A tyrosine on a loop between two helices marks one end of a largely hydrophobic site on the target, a Na+-translocating membrane potential-generating system MpsC domain-containing protein from Cyanophyceae. The binder is a helical minibinder of 64 residues. Nothing here is measured: the structures are predictions, and every change in binding is a model's assessment of them.

Target sequence: MSYPTIGQLEREIAQRISALYYEQLGQRPSQVVCHFFDTELVISLEKSASPVEVTLISGGYENLAEQVRLFLDKIIKPQMQNLIEEIIGKPILDLMTNTNLATGRTGIIVVLRQLPEVRNPESIPKANWKNLTE

Starting binder sequence: MSLVEEVLALLEEAEEEFPDDEEFRRTLRELKRQLKAPRNRENMAYAIAFALEEAREIRRRRRQ

All substitutions are in the binder. Each round modifies the incumbent, the best design so far, and is compared with it.

## Round 1

The substitution p.Ala47Trp is predicted to impair binding. Binder Ala47, in helix 3, rests against target Phe71, and the tryptophan variant cannot be placed on the target with confidence. The bulky indole probably needs more room than this spot offers. The starting design stays.

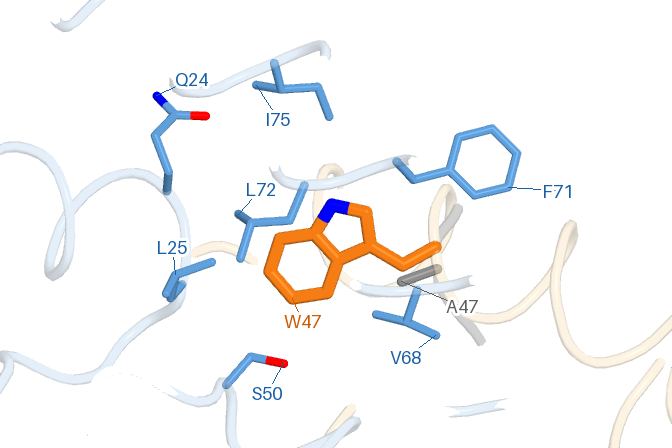
The p.Ala47Trp substitution near target Val68, Phe71, Leu72 and Ile75, with the old side chain gray, the new one orange and target residues blue. Only one of the repeated predictions is pictured each time, with dashes for its possible hydrogen bonds; the description keeps to bonds found in a majority of the models.

## Round 2

In the binder loop before helix 3, p.Arg41Leu is predicted to be neutral. The arginine has no consistent contact to lose, and leucine only grazes target Leu25 and Gly26. Binder Thr27 gains packing on target Tyr61, and binder Arg39 a hydrogen bond to the target Gly26 backbone, without evident benefit. The leucine is not kept.

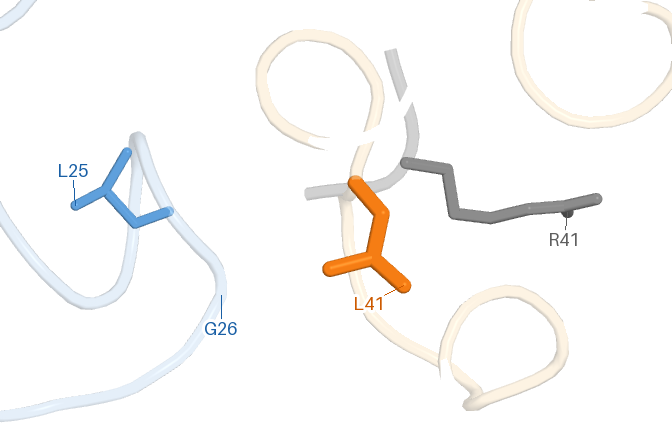
The p.Arg41Leu substitution beside target Leu25 and Gly26.

## Round 3

Together, p.Phe24Met, p.Arg39Met and p.Arg59Val are predicted to be deleterious. In the incumbent, Phe24 of helix 2 and Arg59 of helix 3 both lie against target Tyr61, while binder Arg39 hydrogen-bonds to target Tyr22. No reliable arrangement emerges for the variant, which is dropped. Changing two partners of Tyr61 at once may be the cost.

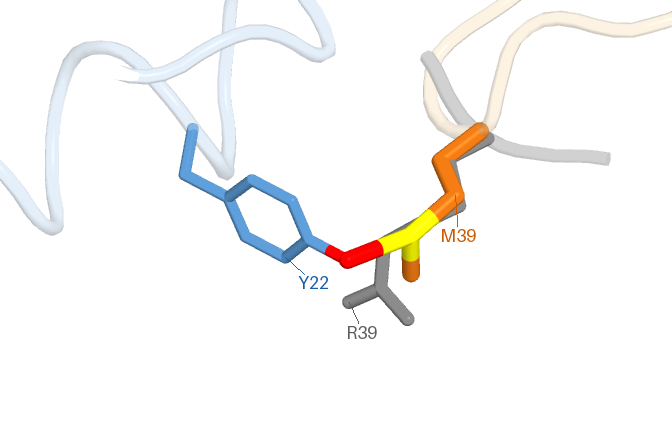
The p.Arg39Met substitution with target Tyr22.

## Round 4

The set p.Leu31Phe, p.Arg39Glu, p.Ala51Arg and p.Glu54Trp is predicted to impair binding. Originally, binder Leu31 meets target Val52 and Thr55, binder Glu54 meets target Leu64, and binder Ala51 sits just within reach of target Leu56, Leu64 and Val68. The variant's placement is uncertain. A long, charged arginine among those hydrocarbons is a plausible culprit, though the other substitutions could contribute. The incumbent stands.

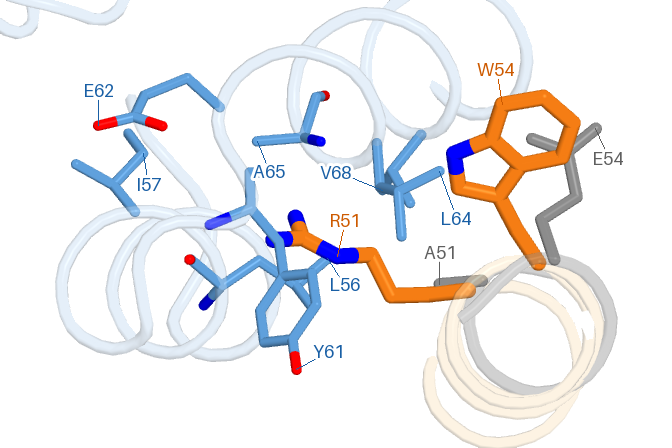
The p.Ala51Arg and p.Glu54Trp substitutions, overlaid on the earlier pose, near target Leu56, Tyr61, Leu64 and Val68.

## Round 5

On its own, p.Arg39Asp is predicted to improve binding greatly. This loop position gives up its hydrogen bond and packing with target Tyr22, and the aspartate merely brushes target Gly26. Binder Arg41, however, now hydrogen-bonds to the Tyr22 backbone and lies against target Gln24 and Leu25.

The gain therefore seems indirect, with the short acidic residue perhaps letting the loop present Arg41 better. Methionine and glutamate were tried here only alongside other changes, so their individual effects are unknown. Asp39 is carried forward.

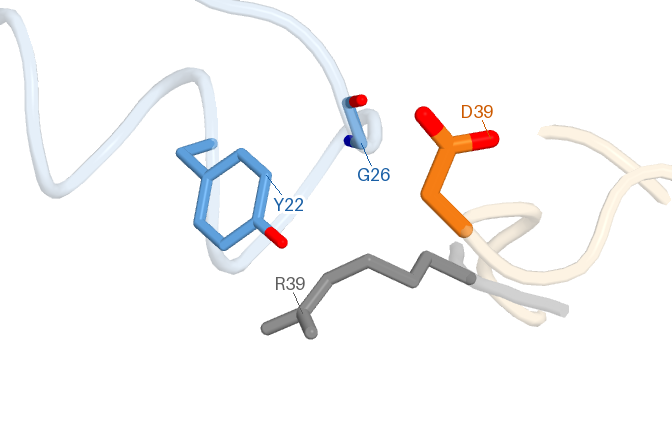
The p.Arg39Asp substitution near target Tyr22 and Gly26.

## Round 6

Combining p.Thr27Val, p.Glu30Ser and p.Met44Leu is predicted to be strongly deleterious. In the incumbent, Thr27 and Glu30 of helix 2 sit by target Thr55, and Met44 of helix 3 reaches target Leu25, Val52 and Leu72. The variant has no dependable pose, so there are no new contacts to explain the loss. It is set aside.

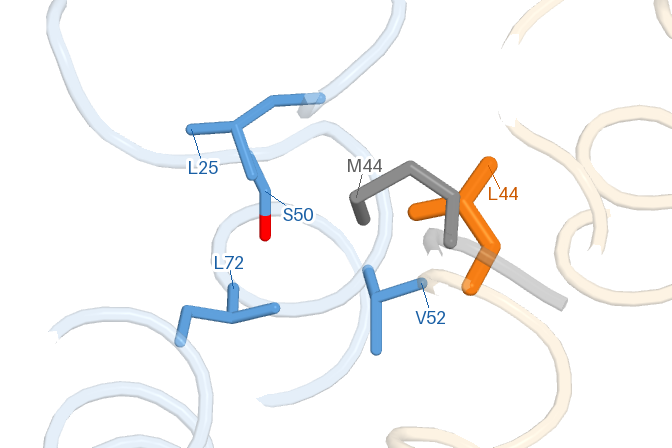
The p.Met44Leu substitution among target Leu25, Val52 and Leu72.

## Round 7

The helix 3 substitutions p.Ala47Ile, p.Ile48Tyr and p.Glu54Gln are predicted to be beneficial. Where alanine reached only target Phe71, binder Ile47 also reaches Leu72 and Ile75. Binder Tyr48 and Gln54 preserve the contacts with target Val52 and Leu64, respectively.

Isoleucine may fill a hydrophobic space too small for tryptophan, although the credit belongs to the trio. Binder Leu31 loses target Val52, and binder Arg41 loses target Tyr22 and Gln24. Even so, this variant becomes the incumbent.

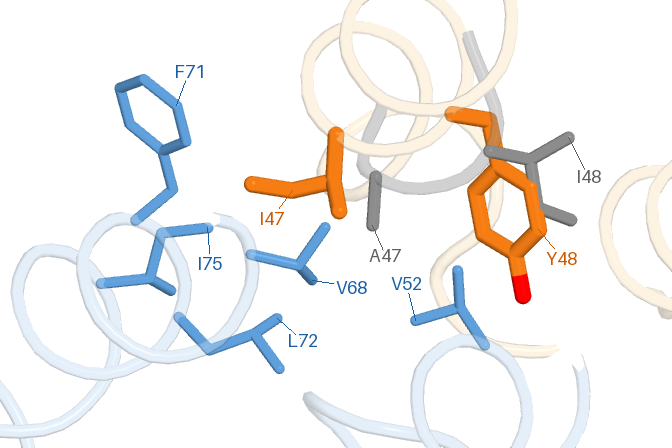
The p.Ala47Ile and p.Ile48Tyr substitutions against target Val52, Phe71, Leu72 and Ile75.

## Round 8

With p.Tyr48His, p.Phe50Leu and p.Gln54Ile, the predicted effect is severely deleterious. The incumbent's Phe50 spans target Leu64, Gln67, Val68 and Phe71, while its Tyr48 and Gln54 meet target Val52 and Leu64. The model cannot settle on a complex for the variant. Leucine may cover that broad patch less well than an aromatic ring. None of the three is retained.

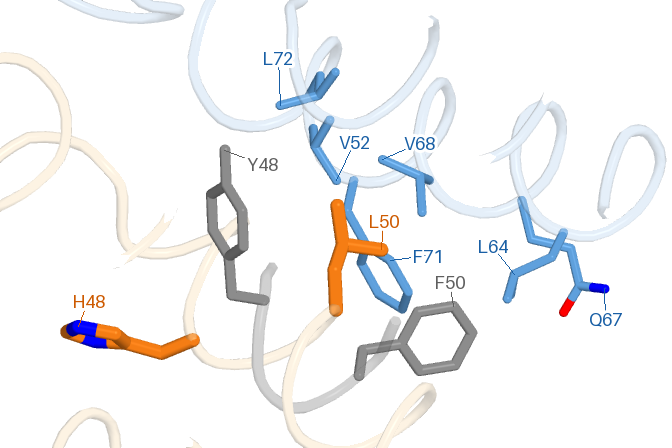
The p.Phe50Leu and p.Tyr48His substitutions, overlaid on the earlier pose, near target Val52, Leu64, Val68 and Phe71.

## Round 9

The group p.Ala14Ile, p.Asn40Lys, p.Tyr48Ile and p.Ala55Leu is predicted to impair binding sharply. Binder Lys40 loses the asparagine's hydrogen bonds to the backbone of target Glu23 and Gln24. Binder Ile48 still meets target Val52, and position 14 in helix 1 stays out of contact.

Binder Leu55 adds target Leu56 and Leu64 to the alanine's Tyr61 contact, but the binder shifts: its Met44 leaves target Leu72 and its Phe50 leaves target Leu64. Extra bulk at 55 may be displacing helix 3. The incumbent is unchanged.

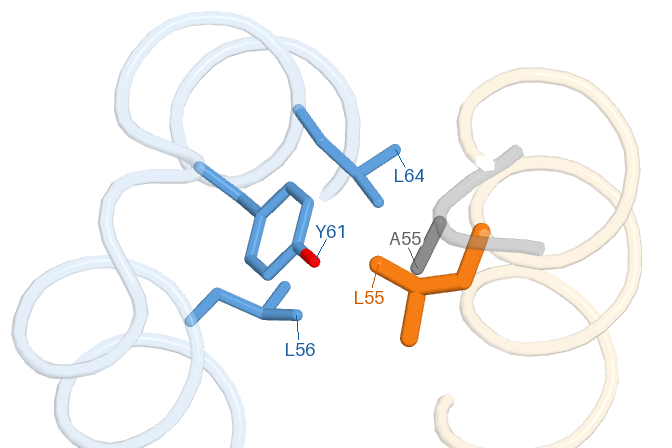
The p.Ala55Leu substitution with target Leu56, Tyr61 and Leu64.

## Round 10

Introducing p.Gln34Met, p.Asn43Ser and p.Arg59Asp is predicted to be highly deleterious. Binder Gln34, in helix 2, hydrogen-bonds to target Thr55 and the backbone of Pro51 and Val52, whereas binder Asn43 and Arg59 make only glancing contacts. The variant yields no trustworthy pose and is discarded. Methionine cannot reproduce the amide's bonds, which makes it the likeliest cause.

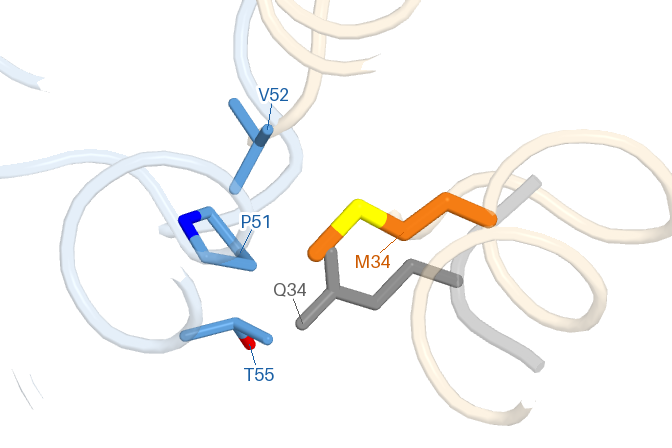
The p.Gln34Met substitution, overlaid on the earlier pose, beside target Pro51, Val52 and Thr55.

## Round 11

Taken together, p.Met44His, p.Phe50Gln and p.Ala55Leu are predicted to impair binding severely. Polar side chains replace binder Met44, on target Leu72, and binder Phe50, on the patch around target Val68. The binder's small residue beside target Tyr61 grows again. With the resulting pose unresolved, poorer hydrophobic cover and crowding are both possible explanations. The incumbent remains.

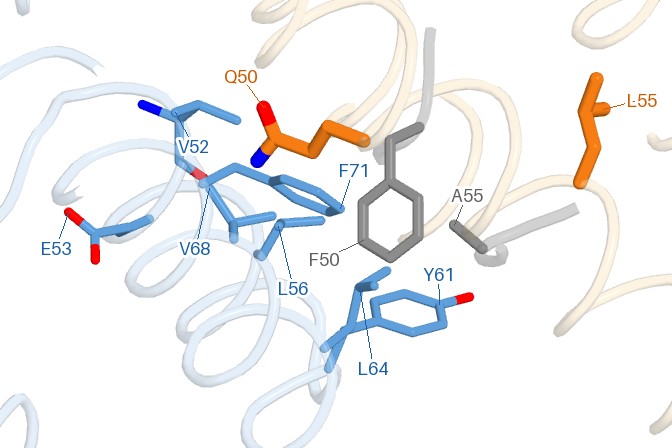
The p.Phe50Gln and p.Ala55Leu substitutions, overlaid on the earlier pose, near target Tyr61, Leu64, Val68 and Phe71.

## Round 12

The combination p.Val4Ser, p.Thr27Val and p.Tyr46Pro is predicted to improve binding. Binder positions 4 and 46 have no stable target contact before or after. Binder Val27 skims target Thr55 and Gly59, as threonine did, and now Tyr61 too. Elsewhere, binder Leu31 regains target Val52, and binder Arg41 recovers its Tyr22 backbone bond and Gln24 packing on the target.

Proline, which restricts the backbone, might adjust the early part of helix 3 and the adjoining loop, but the contacts do not establish this. All three are carried forward.

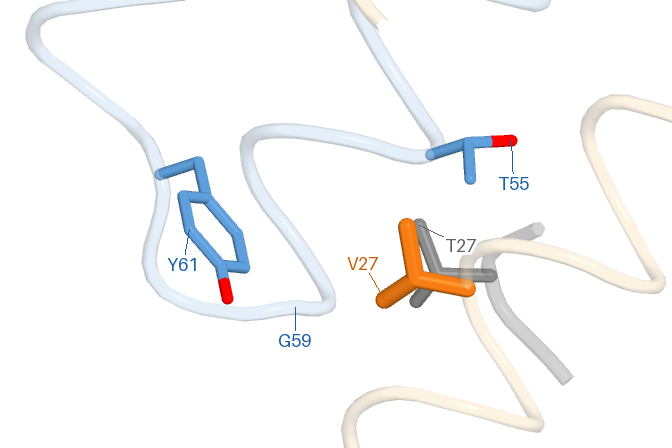
The p.Thr27Val substitution near target Thr55, Gly59 and Tyr61.

## Round 13

As a group, p.Glu30Ser, p.Asn40Phe, p.Asn43His and p.Met44Leu are predicted to be beneficial. Binder Ser30 adds a hydrogen bond to the existing packing on target Thr55. Binder His43 keeps the asparagine's bond to target Gln24, adds one to its backbone, and lies against Gln24 and Ile75. Binder Leu44 holds target Leu25 but releases Leu72, and position 40 has no lasting contact either way.

Binder Ile47 gains target Val68, while binder Leu31 and Arg41 lose some packing. The new hydrogen bonds may outweigh those losses, and this variant takes over as incumbent. It contains all three substitutions from round 6, so their effect apparently depends on the surrounding sequence.

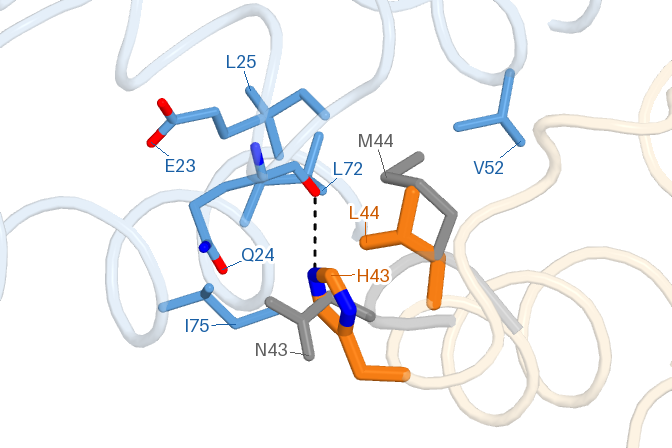
The p.Met44Leu and p.Asn43His substitutions with target Gln24, Leu25, Leu72 and Ile75.

## Round 14

Applying p.Phe24Val, p.Ala51Ser and p.Arg59Asp is predicted to be very deleterious. Binder Val24 still touches target Tyr61, but binder Ser51 and Asp59 lose the light contacts of their predecessors. The binder moves, and its Phe50 parts from target Val68. A smaller partner for Tyr61 and a hydroxyl facing hydrophobic residues could each weaken the fit. The variant is not adopted.

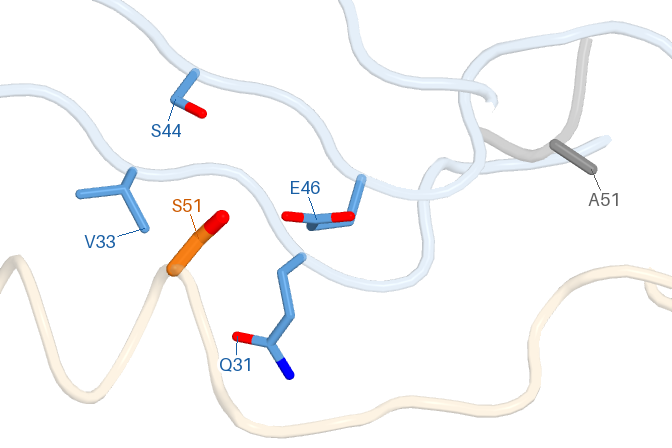
The p.Ala51Ser substitution, with the old binder overlaid on the new pose, near target Gln31, Val33, Ser44 and Glu46.

## Round 15

The substitutions p.Phe40Asn, p.His43Asn, p.Ile47Val and p.Tyr48Ile are predicted to impair binding markedly. Binder Asn43 bonds to the target Glu23 backbone instead of engaging Gln24 and Ile75. Binder Val47, one carbon smaller than isoleucine, keeps target Phe71 and Leu72 but loses Val68. Binder Ile48 retains target Val52, which binder Gln34 now also packs against, and position 40 remains unengaged. Thinner contact at 43 and 47 plausibly explains the decline. The incumbent holds.

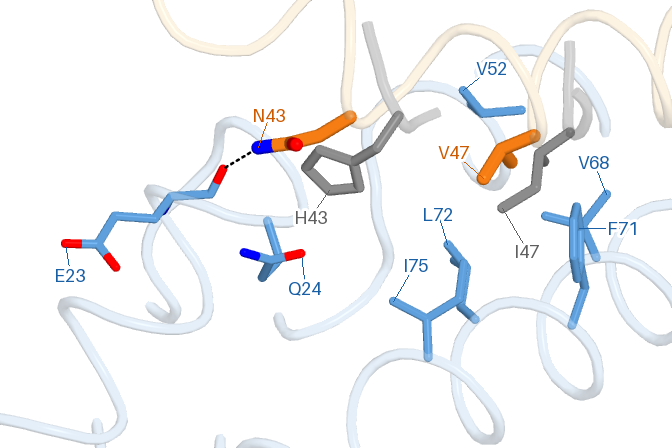
The p.Ile47Val and p.His43Asn substitutions near target Glu23, Gln24, Val68, Phe71 and Leu72.

## Round 16

Jointly, p.Ser30Met, p.Leu44Asn, p.Gln54Val and p.Ala55Tyr are predicted to be strongly deleterious. They remove the hydroxyl that bonds to target Thr55, put an amide where leucine met target Leu25, shorten the partner of target Leu64, and add a ring beside target Tyr61. No convincing complex is predicted, and the causes cannot be separated. The variant is dropped.

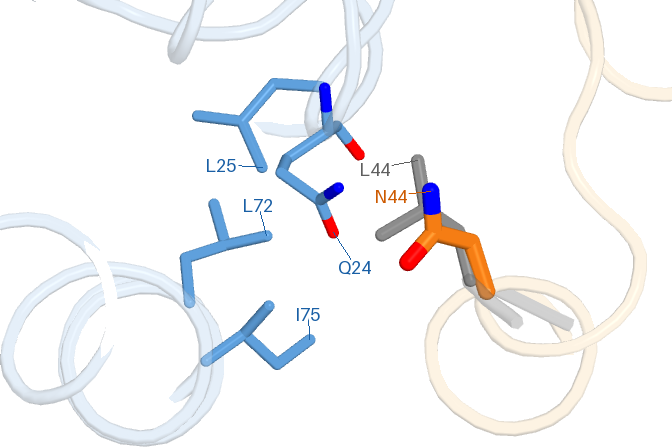
The p.Leu44Asn substitution, overlaid on the earlier pose, near target Gln24, Leu25, Leu72 and Ile75.

## The resulting design

The best design is the one from round 13, which accumulates the substitutions of rounds 5, 7, 12 and 13. Its interface is modelled with confidence, and it is predicted to bind far better than the starting design.

Final binder sequence: MSLSEEVLALLEEAEEEFPDDEEFRRVLRSLKRQLKAPDFREHLAPIYAFALEQAREIRRRRRQ

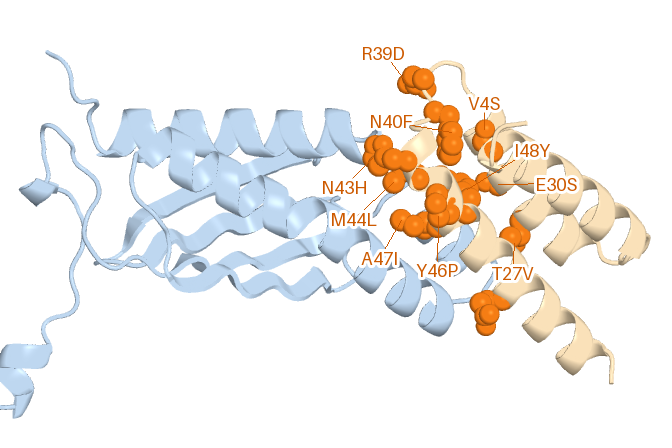
The final complex, with the target pale blue, the binder pale orange and side chains that differ from the start shown as orange spheres.

## What the target wants

The predictions favor a hydrophobic face on binder helix 3. Ile47 covers target Val68, Phe71 and Leu72, and aromatic Phe50 spans target Leu64, Gln67, Val68 and Phe71. Binder Leu44, Tyr48 and Gln54 meet target Leu25, Val52 and Leu64, respectively. Target Tyr61 is enclosed by binder Phe24, Ala55 and Ile58.

Around this core, they favor hydrogen-bonding side chains: binder Ser30 and Gln34 for target Thr55, Gln34 also for the target Pro51 and Val52 backbone, and binder His43 for target Gln24. Aspartate at binder position 39, the only substitution predicted to help in isolation, appears to let binder Arg41 reach the target backbone at Tyr22 and Glu23.

The predictions disfavor tryptophan at binder position 47. Less certainly, because these changes came in groups, they argue against enlarging binder Ala55, putting polar or charged residues at 44, 50 or 51, replacing the rings at 24 and 50, or removing the amide at 34.